Mutations in a minibinder directed at TsaE

The binder covers a surface of the tRNA threonylcarbamoyladenosine biosynthesis protein TsaE, from a Pelagibacteraceae bacterium, where a helix lies beside several strands. Hydrophobic side chains line this site and lysines border it. The 66-residue binder meets it with two helices and their connecting loop. All structures and outcomes here are computed, and none has been confirmed by experiment.

Target sequence: MIKILITSLKKTEKLAKQFAAKSKINDIYFLRGELGSGKTTFARFFIHEVARLNKKKIKEPITSPTYNLINNYNCGNNINICHADLYRMKTIKEIEKIGFFEEIENKIVLIEWPEKIKKILKKKIDILFIKKNK

Starting binder: NITKRELEAYIILAENLIEDVRDGDAEDIPEYEKLFLEYMEVVKKYAAKDKIKELEDGYEEVFKNQ

Co-folded model of the target and the binder:
């Protein structure tokens, strides 16, 4: 699990752009951390940067998937991003029922609150966002 | 054992810490140095020697020659 220290919006943007530039289809990112630690903000910058690098503007707001569970974004050049939030899911069976494991196939995947599926998805980039108290 | 993708993530993060200090964007230099050394524990095990040297040279520049 890789620790990231987040001290500002500008730093979050810089890191997200760097990760986006190196991202490839089937990459899976676990975004861990406390509420308000920068997970959704990182995902937002990441998605916009992937689209920008593929000459696509995403005109819709990139919103937290907490209530929708899964938001999909077409980033151009047949690159799609699945942004998921599993916080409200109680069991692996519940996650299976919404078609999550099918939905993530052949996409770049960003998963907030991934704890229930950590043992199922072995090949991931597991990030812990640490909020500095100061 | 880590994946190639995980190794790239450690390298990105290590490079970012160096650049933040170089650009004056690091508010807590001792914490940045500590975190950089944690990333380098992984990078030194798995990365190519020229990448390791590049990161070590950056460390000397920004943490030792302040």
């Amino acid at each position: 699990m890789i620790k990231i220290l987040i001290t500002s919006l500008k730093k979050t943007e810089k890191l997200a752009k760097q990760f986006a530039a190196k991202s490839k289809i089937n990459d899976i990112y676990f975004l861990r951390g406390e509420l308000g630690s920068g997970k959704t903000t990182f995902a937002r910058f990441f998605i916009h940067e992937v689209a920008r690098l593929n000459k696509k503007k995403i005109k819709e707001p990139i919103t937290s998937p907490t209530y929708n569970l899964i938001n999909n974004y077409n980033c151009g050049n047949n690159i799609n991003i699945c942004h998921a939030d599993l916080y409200r899911m109680k069991t692996i069976k519940e996650i299976e029922k919404i078609g999550f494991f099918e939905e993530i196939e052949n996409k770049i995947v960003l998963i907030e609150w991934p704890e229930k599926i950590k043992k199922i998805l072995k090949k991931k980039i597991d990030i812990l966002f640490i909020k500095k108290n100061k | 054992n880590i994946t190639k993708r995980e190794l790239e993530a450690y390298i990105i993060l290590a490079e970012n810490l160096i650049e933040d200090v170089r650009d004056g964007d690091a508010e807590d230099i001792p914490e940045y140095e500590k975190l950089f050394l944690e990333y380098m524990e992984v990078v030194k095990k798995y990365a190519a020697k020229d990448k390791i040297k590049e990161l070590e040279d950056g460390y000397e520049e920004v943490f030792k020659n302040q």

Each variant is made from, and compared with, the best design so far, termed the parent. Mutations always refer to the binder.

(1) Asp50Gly alters a position in helix 3 that has no steady contact with the target. The predicted effect on binding is about neutral, and the parent is kept. Glycine makes no steady contact either, which probably explains the result.

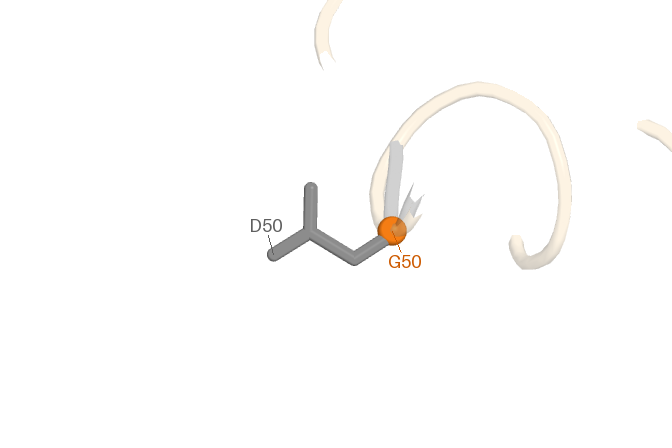
Asp50Gly, with the old side chain gray and the new orange; target residues, blue in other close-ups, are too distant to appear. The close-ups each come from a single predicted structure, whose polar contacts are dashed; only those that persist from model to model count as bonds in the text.

(2) Arg5Pro/Glu31Gln/Tyr32Lys changes both interface helices. Arg5 pairs with target Asp27, lies against Ile125 and hydrogen-bonds to the Lys22 backbone. Glu31 grazes target Leu5 and Lys132, while Tyr32 touches target Leu5 and bonds to Lys11. Interaction is predicted to be favoured, and the variant becomes the parent. Pro5 retains target Ile125, and Gln31 rests on target Leu5, Lys132 and Asn133, bonding to the backbone of Lys131 and Asn133. Binder Asp25 and Glu27 gain salt bridges to target Lys11 and Lys132, respectively. These gains may outweigh repulsion between binder Lys32 and target Lys11, but no single mutation can be credited.

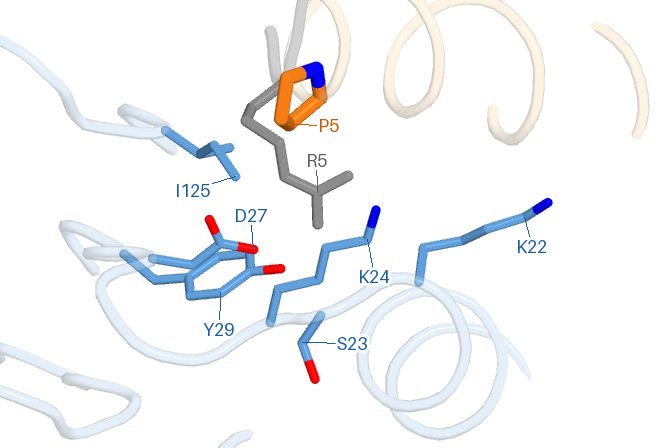
Arg5Pro beside target Lys22, Asp27 and Ile125.

(3) Leu13Phe/Gln31Glu replaces a helix 1 leucine seated on target Ile4 and Leu15, and the glutamine bonded to the target backbone. Predicted affinity declines, and the parent stands. Phe13 adds target Ile2, Phe19 and Ile127, but Glu31 keeps only target Leu5, and binder Leu35 leaves target Leu5 and Ile130. The larger ring may displace helix 2, and glutamate lacks glutamine's side-chain hydrogen-bond donor.

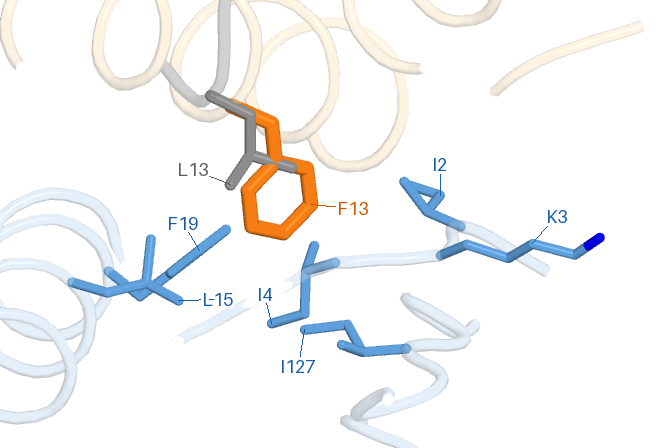
Leu13Phe among target Ile2, Ile4, Leu15 and Phe19.

(4) Glu8Asp/Ala9Val alters helix 1, where Glu8 skims target Lys22 and Ala9 touches target Phe19. Modelled binding improves, and both mutations are carried forward. Asp8 remains marginal, whereas Val9 reaches target Ile2 as well as Phe19. Better filling of this hydrophobic patch is a plausible cause, although the valine is not tested alone.

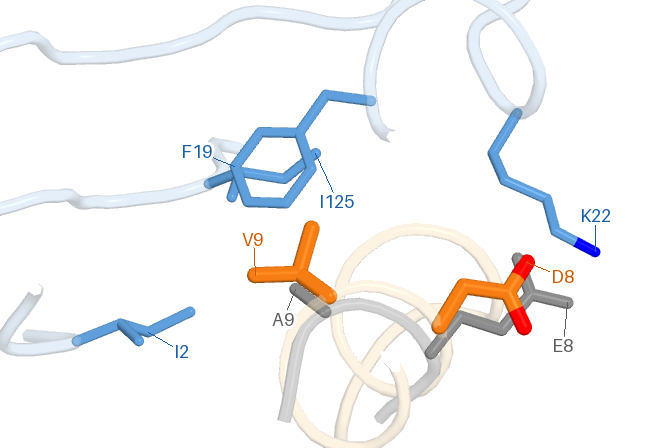
Glu8Asp/Ala9Val near target Ile2, Phe19 and Lys22.

(5) Val9Tyr/Leu13Phe puts aromatic rings where valine contacts target Ile2 and Phe19, and leucine target Ile4 and Leu15. The variant is predicted to underperform the parent by a wide margin. Tyr9 bonds to target Tyr29 and the Phe19 backbone, and both rings make broader contact. However, binder Ile12 loses target Phe19, and binder Leu35 loses target Leu5 and Ile130, suggesting that the added bulk unseats neighbouring side chains.

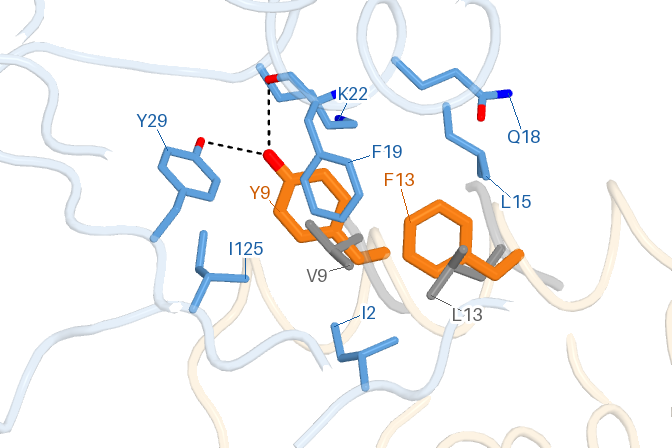
Val9Tyr/Leu13Phe with target Ile2, Leu15, Phe19 and Tyr29.

(6) Val9Ser/Leu13Val/Gln31Trp changes the same hydrophobic pair, plus the glutamine bonded to target Lys131 and Asn133. Predicted binding drops sharply. Ser9 keeps only target Phe19, Val13 trades target Ile4 and Leu15 for Ile2 and Phe19, and Trp31 touches only target Leu5. An underfilled hydrophobic patch and the lost backbone bonds may both contribute.

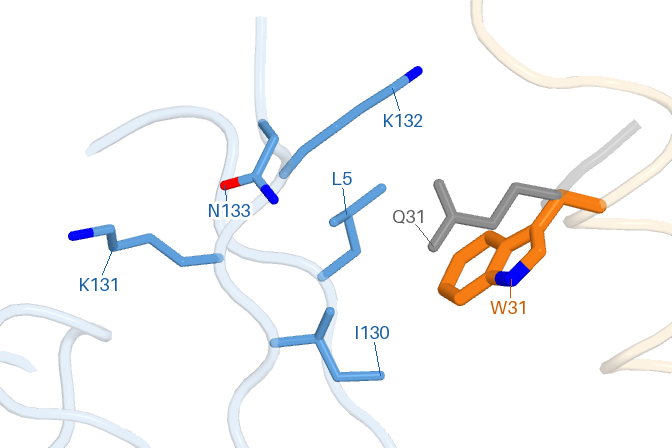
Gln31Trp beside target Leu5, Lys131, Lys132 and Asn133.

(7) Glu27Asp shortens a binder loop residue that forms a salt bridge with target Lys132. The computed effect on binding is essentially neutral, and the parent is retained. The aspartate has no steady contact, so this ion pair probably contributes little.

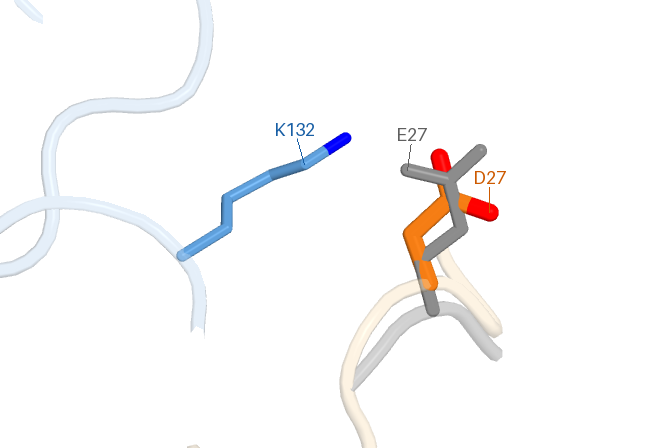
Glu27Asp near target Lys132.

(8) Glu27Phe/Gln31Leu replaces that glutamate and the backbone-bonding glutamine with hydrophobic residues. Interaction is expected to be largely unaffected, leaving the parent in place. Phe27 lies against target Thr7 and Lys132, and Leu31 against target Leu5 and Lys132. Either nonpolar packing compensates or the lost polar bonds matter little.

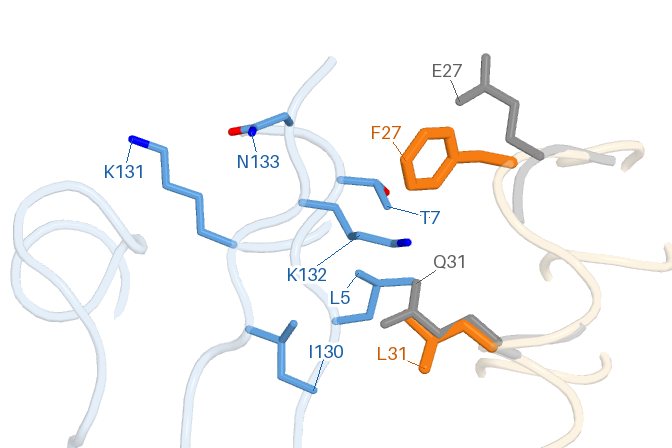
Glu27Phe/Gln31Leu with target Leu5, Thr7 and Lys132.

(9) Glu27Leu/Glu38Val removes two acids, the first paired with target Lys132 and the second, in helix 2, just reaching target Lys3. Predicted affinity falls below the parent's. Leu27 only brushes target Lys132, Val38 has no steady contact, and binder Gln31 loses its bond to target Lys131. Similar losses are tolerated in variant 8, so the contacts do not explain the decline.

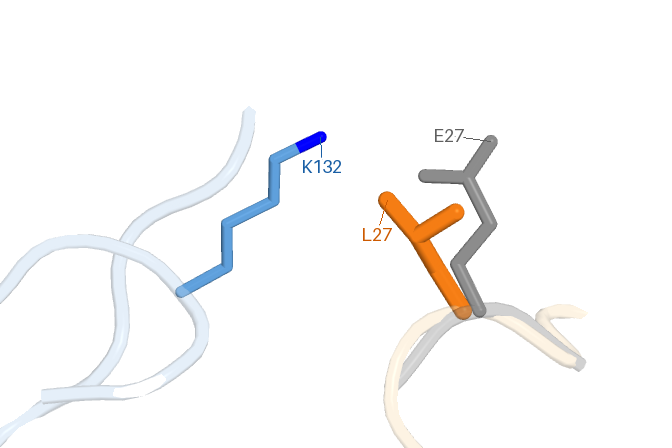
Glu27Leu near target Lys132.

(10) Pro5Glu/Glu38Val/Tyr39Ile alters a proline now in slight contact with target Asp27 and Ile125, the glutamate near target Lys3, and a helix 2 tyrosine bonded to that lysine's backbone. Modelled binding is severely impaired, and the binder cannot be placed reliably. Isoleucine lacks the tyrosine hydroxyl, and Glu5 could repel target Asp27, but both explanations are tentative.

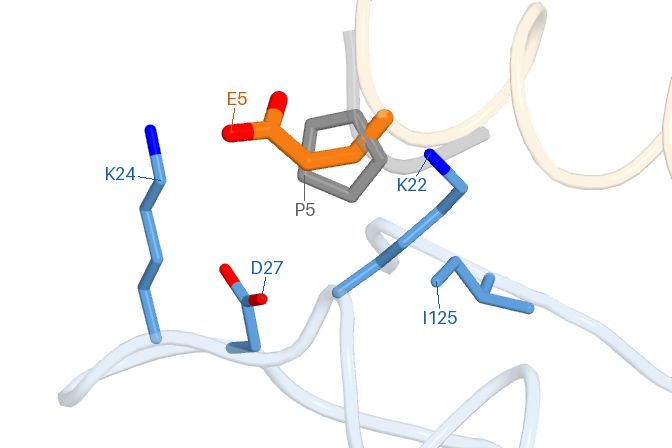
Pro5Glu with target Lys22, Asp27 and Ile125.

(11) Pro5Thr changes only the proline that grazes target Asp27 and Ile125. The variant outperforms the parent in prediction and replaces it. Thr5 sits against both residues and hydrogen-bonds to target Asp27 and the Lys22 backbone, while binder Val9 shifts from target Ile2 to Ile125. A small hydroxyl-bearing residue appears to secure the start of helix 1 through bonds that proline cannot donate.

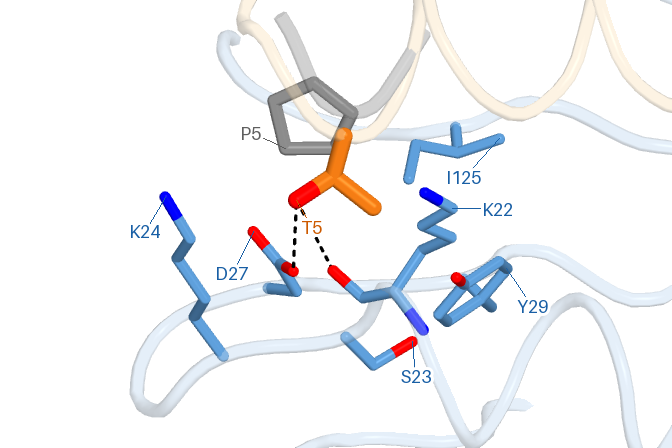
Pro5Thr beside target Lys22, Asp27 and Ile125.

(12) Val9Leu/Ile12Asn/Asp20Trp runs along helix 1, where Val9 contacts target Phe19 and Ile125, Ile12 contacts target Gln18 and Phe19, and Asp20 pairs with target Lys11. Predicted binding drops steeply, and no dependable arrangement of the complex emerges. Crowding, reduced hydrophobic cover of target Phe19 and removal of the charge are all possible causes.

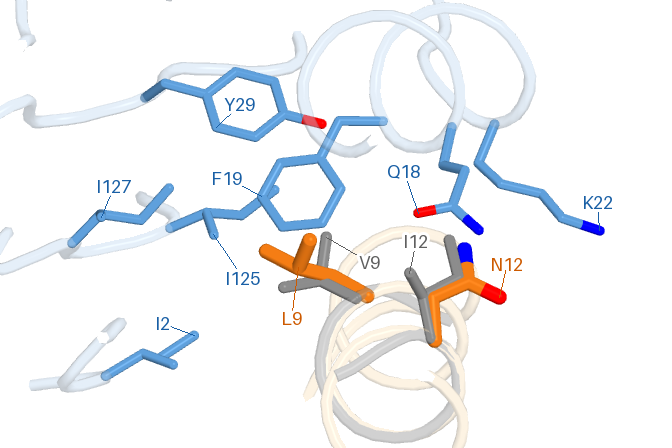
Val9Leu and Ile12Asn laid onto the earlier design's pose, with target Gln18, Phe19 and Ile125.

(13) Asp28Lys reverses the charge of a loop residue resting on target Lys132. The predicted effect on binding is roughly neutral, and the mutation is not kept. Lys28 touches target Leu5 instead, suggesting that this position accommodates either charge.

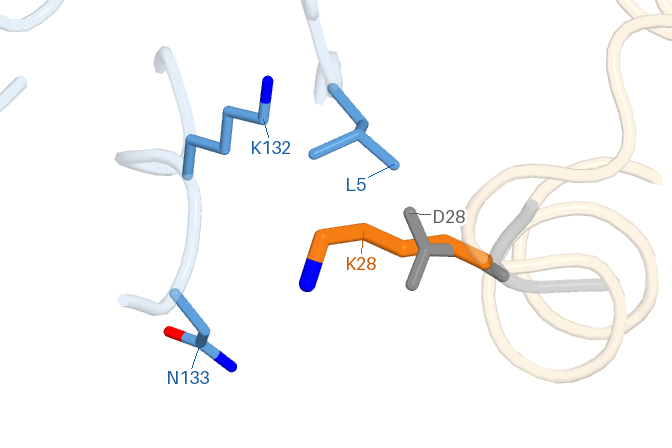
Asp28Lys near target Leu5, Lys132 and Asn133.

(14) Glu6Tyr/Glu27Tyr replaces a helix 1 glutamate touching target Ile125 and the loop glutamate paired with target Lys132. Interaction is predicted to be little affected, and the parent remains. Tyr6 keeps target Ile125, while Tyr27 spreads over target Leu5, Thr7, Lys132 and Asn133, bonding to the last one's backbone. Packing lost at binder Asp28, Leu35 and Tyr39 may offset these gains.

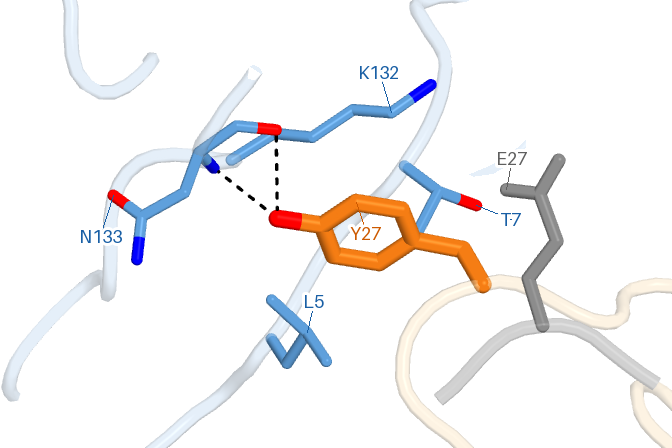
Glu27Tyr with target Leu5, Thr7, Lys132 and Asn133.

(15) Glu6Asp/Leu13Asn shortens the residue touching target Ile125 and replaces the leucine seated on target Ile4, Leu15 and Phe19. Computed affinity declines greatly, and the binder's placement becomes uncertain. Burying a polar amide among hydrophobic side chains is a likely cost, though the two mutations are not separated.

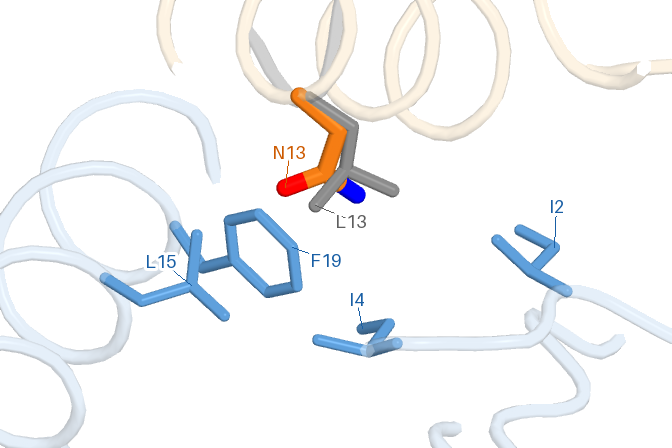
Leu13Asn laid onto the earlier design's pose, with target Ile4, Leu15 and Phe19.

(16) Thr5Met/Val9Asp replaces the threonine bonded to target Lys22 and Asp27, and the valine against target Phe19 and Ile125. Modelled binding is strongly impaired. Met5 stays in contact without the hydrogen bonds. Asp9 pairs with target Lys22 but lies against Ile2 and Phe19, and binder Ile12 loses target Phe19. The salt bridge probably cannot repay the lost bonds and the partial burial of a charge.

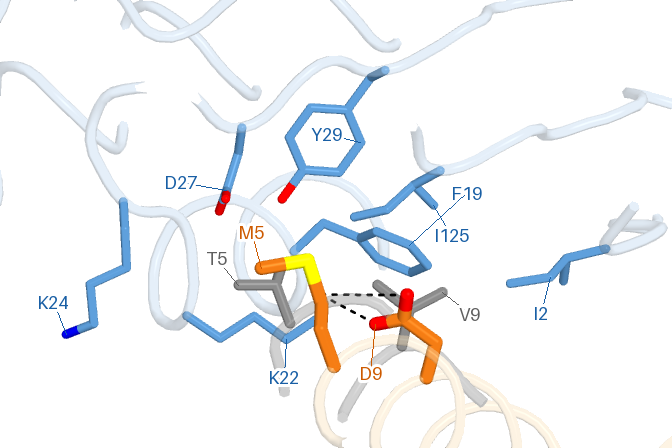
Thr5Met/Val9Asp among target Phe19, Lys22, Asp27 and Ile125.

(17) Glu19Gln/Glu38Asp neutralises the helix 1 partner of target Lys14 and shortens the acid that skims target Lys3. The variant approximately matches the parent in predicted binding and is not adopted. Neither new residue holds a steady contact, implying that this salt bridge is dispensable.

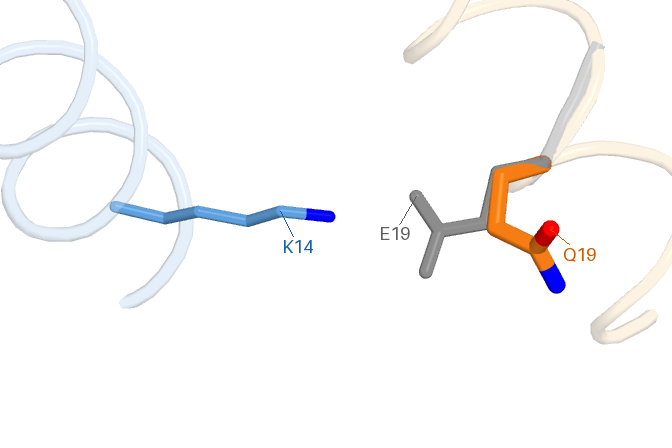
Glu19Gln near target Lys14.

(18) Asn16His/Tyr39Asp replaces a helix 1 asparagine bonded to target Gln18, and the tyrosine that touches target Ile2 and bonds to the Lys3 backbone. Predicted binding drops far below the parent's. His16 lies against target Lys11 and Leu15 without the hydrogen bond, and Asp39 has no steady contact. Losing an attachment on each helix plausibly accounts for this, in unknown proportions.

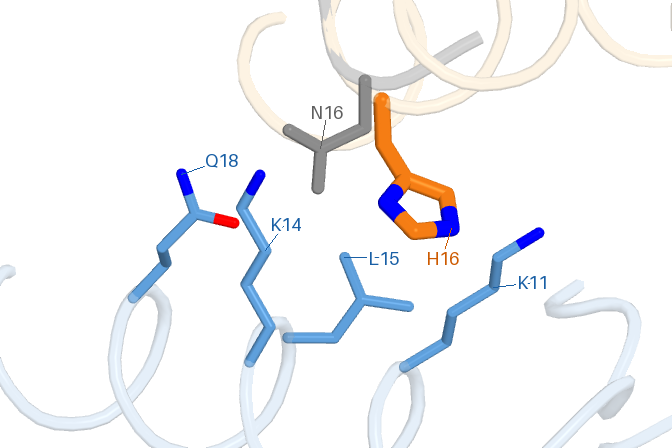
Asn16His with target Lys11, Leu15 and Gln18.

The best design is variant 11, which carries Arg5Thr/Glu8Asp/Ala9Val/Glu31Gln/Tyr32Lys relative to the start. It is predicted to bind far better than the starting binder, with a confidently modelled interface.

Final binder: NITKTELDVYIILAENLIEDVRDGDAEDIPQKEKLFLEYMEVVKKYAAKDKIKELEDGYEEVFKNQ

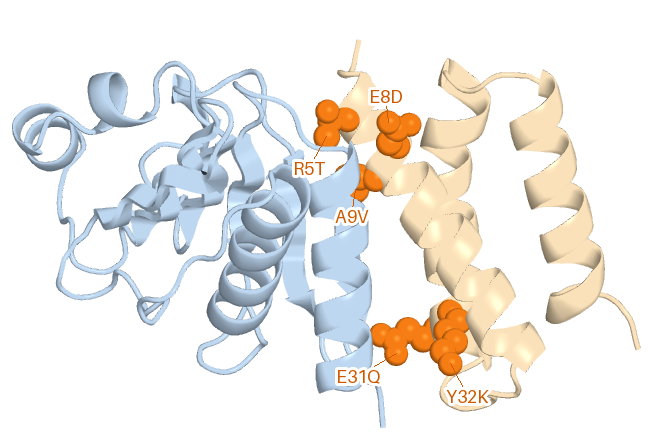
The final complex, with the target pale blue, the binder pale orange and side chains that differ from the start as orange spheres.

The predictions favour moderately sized aliphatic residues on binder helix 1, with Val9, Ile12 and Leu13 covering target Phe19 and the neighbouring Ile4, Leu15 and Ile125. They also favour threonine at binder position 5, bonded to target Asp27 and the Lys22 backbone, the only gain traced to a single mutation. Binder Asn16 and Tyr39 appear worth keeping for their hydrogen bonds to target Gln18 and the Lys3 backbone, although neither is tested alone. Binder Gln31 and Leu35 add packing between helix 2 and the target strands.

Binder positions 19, 27 and 28 are more permissive, and the salt bridges to target Lys14 and Lys132 seem optional. The predictions disfavour aromatic, polar or charged replacements within the aliphatic group, with the caveat that each is tried alongside other mutations. Extra contacts from a larger side chain appear to be of little use when they cost packing elsewhere.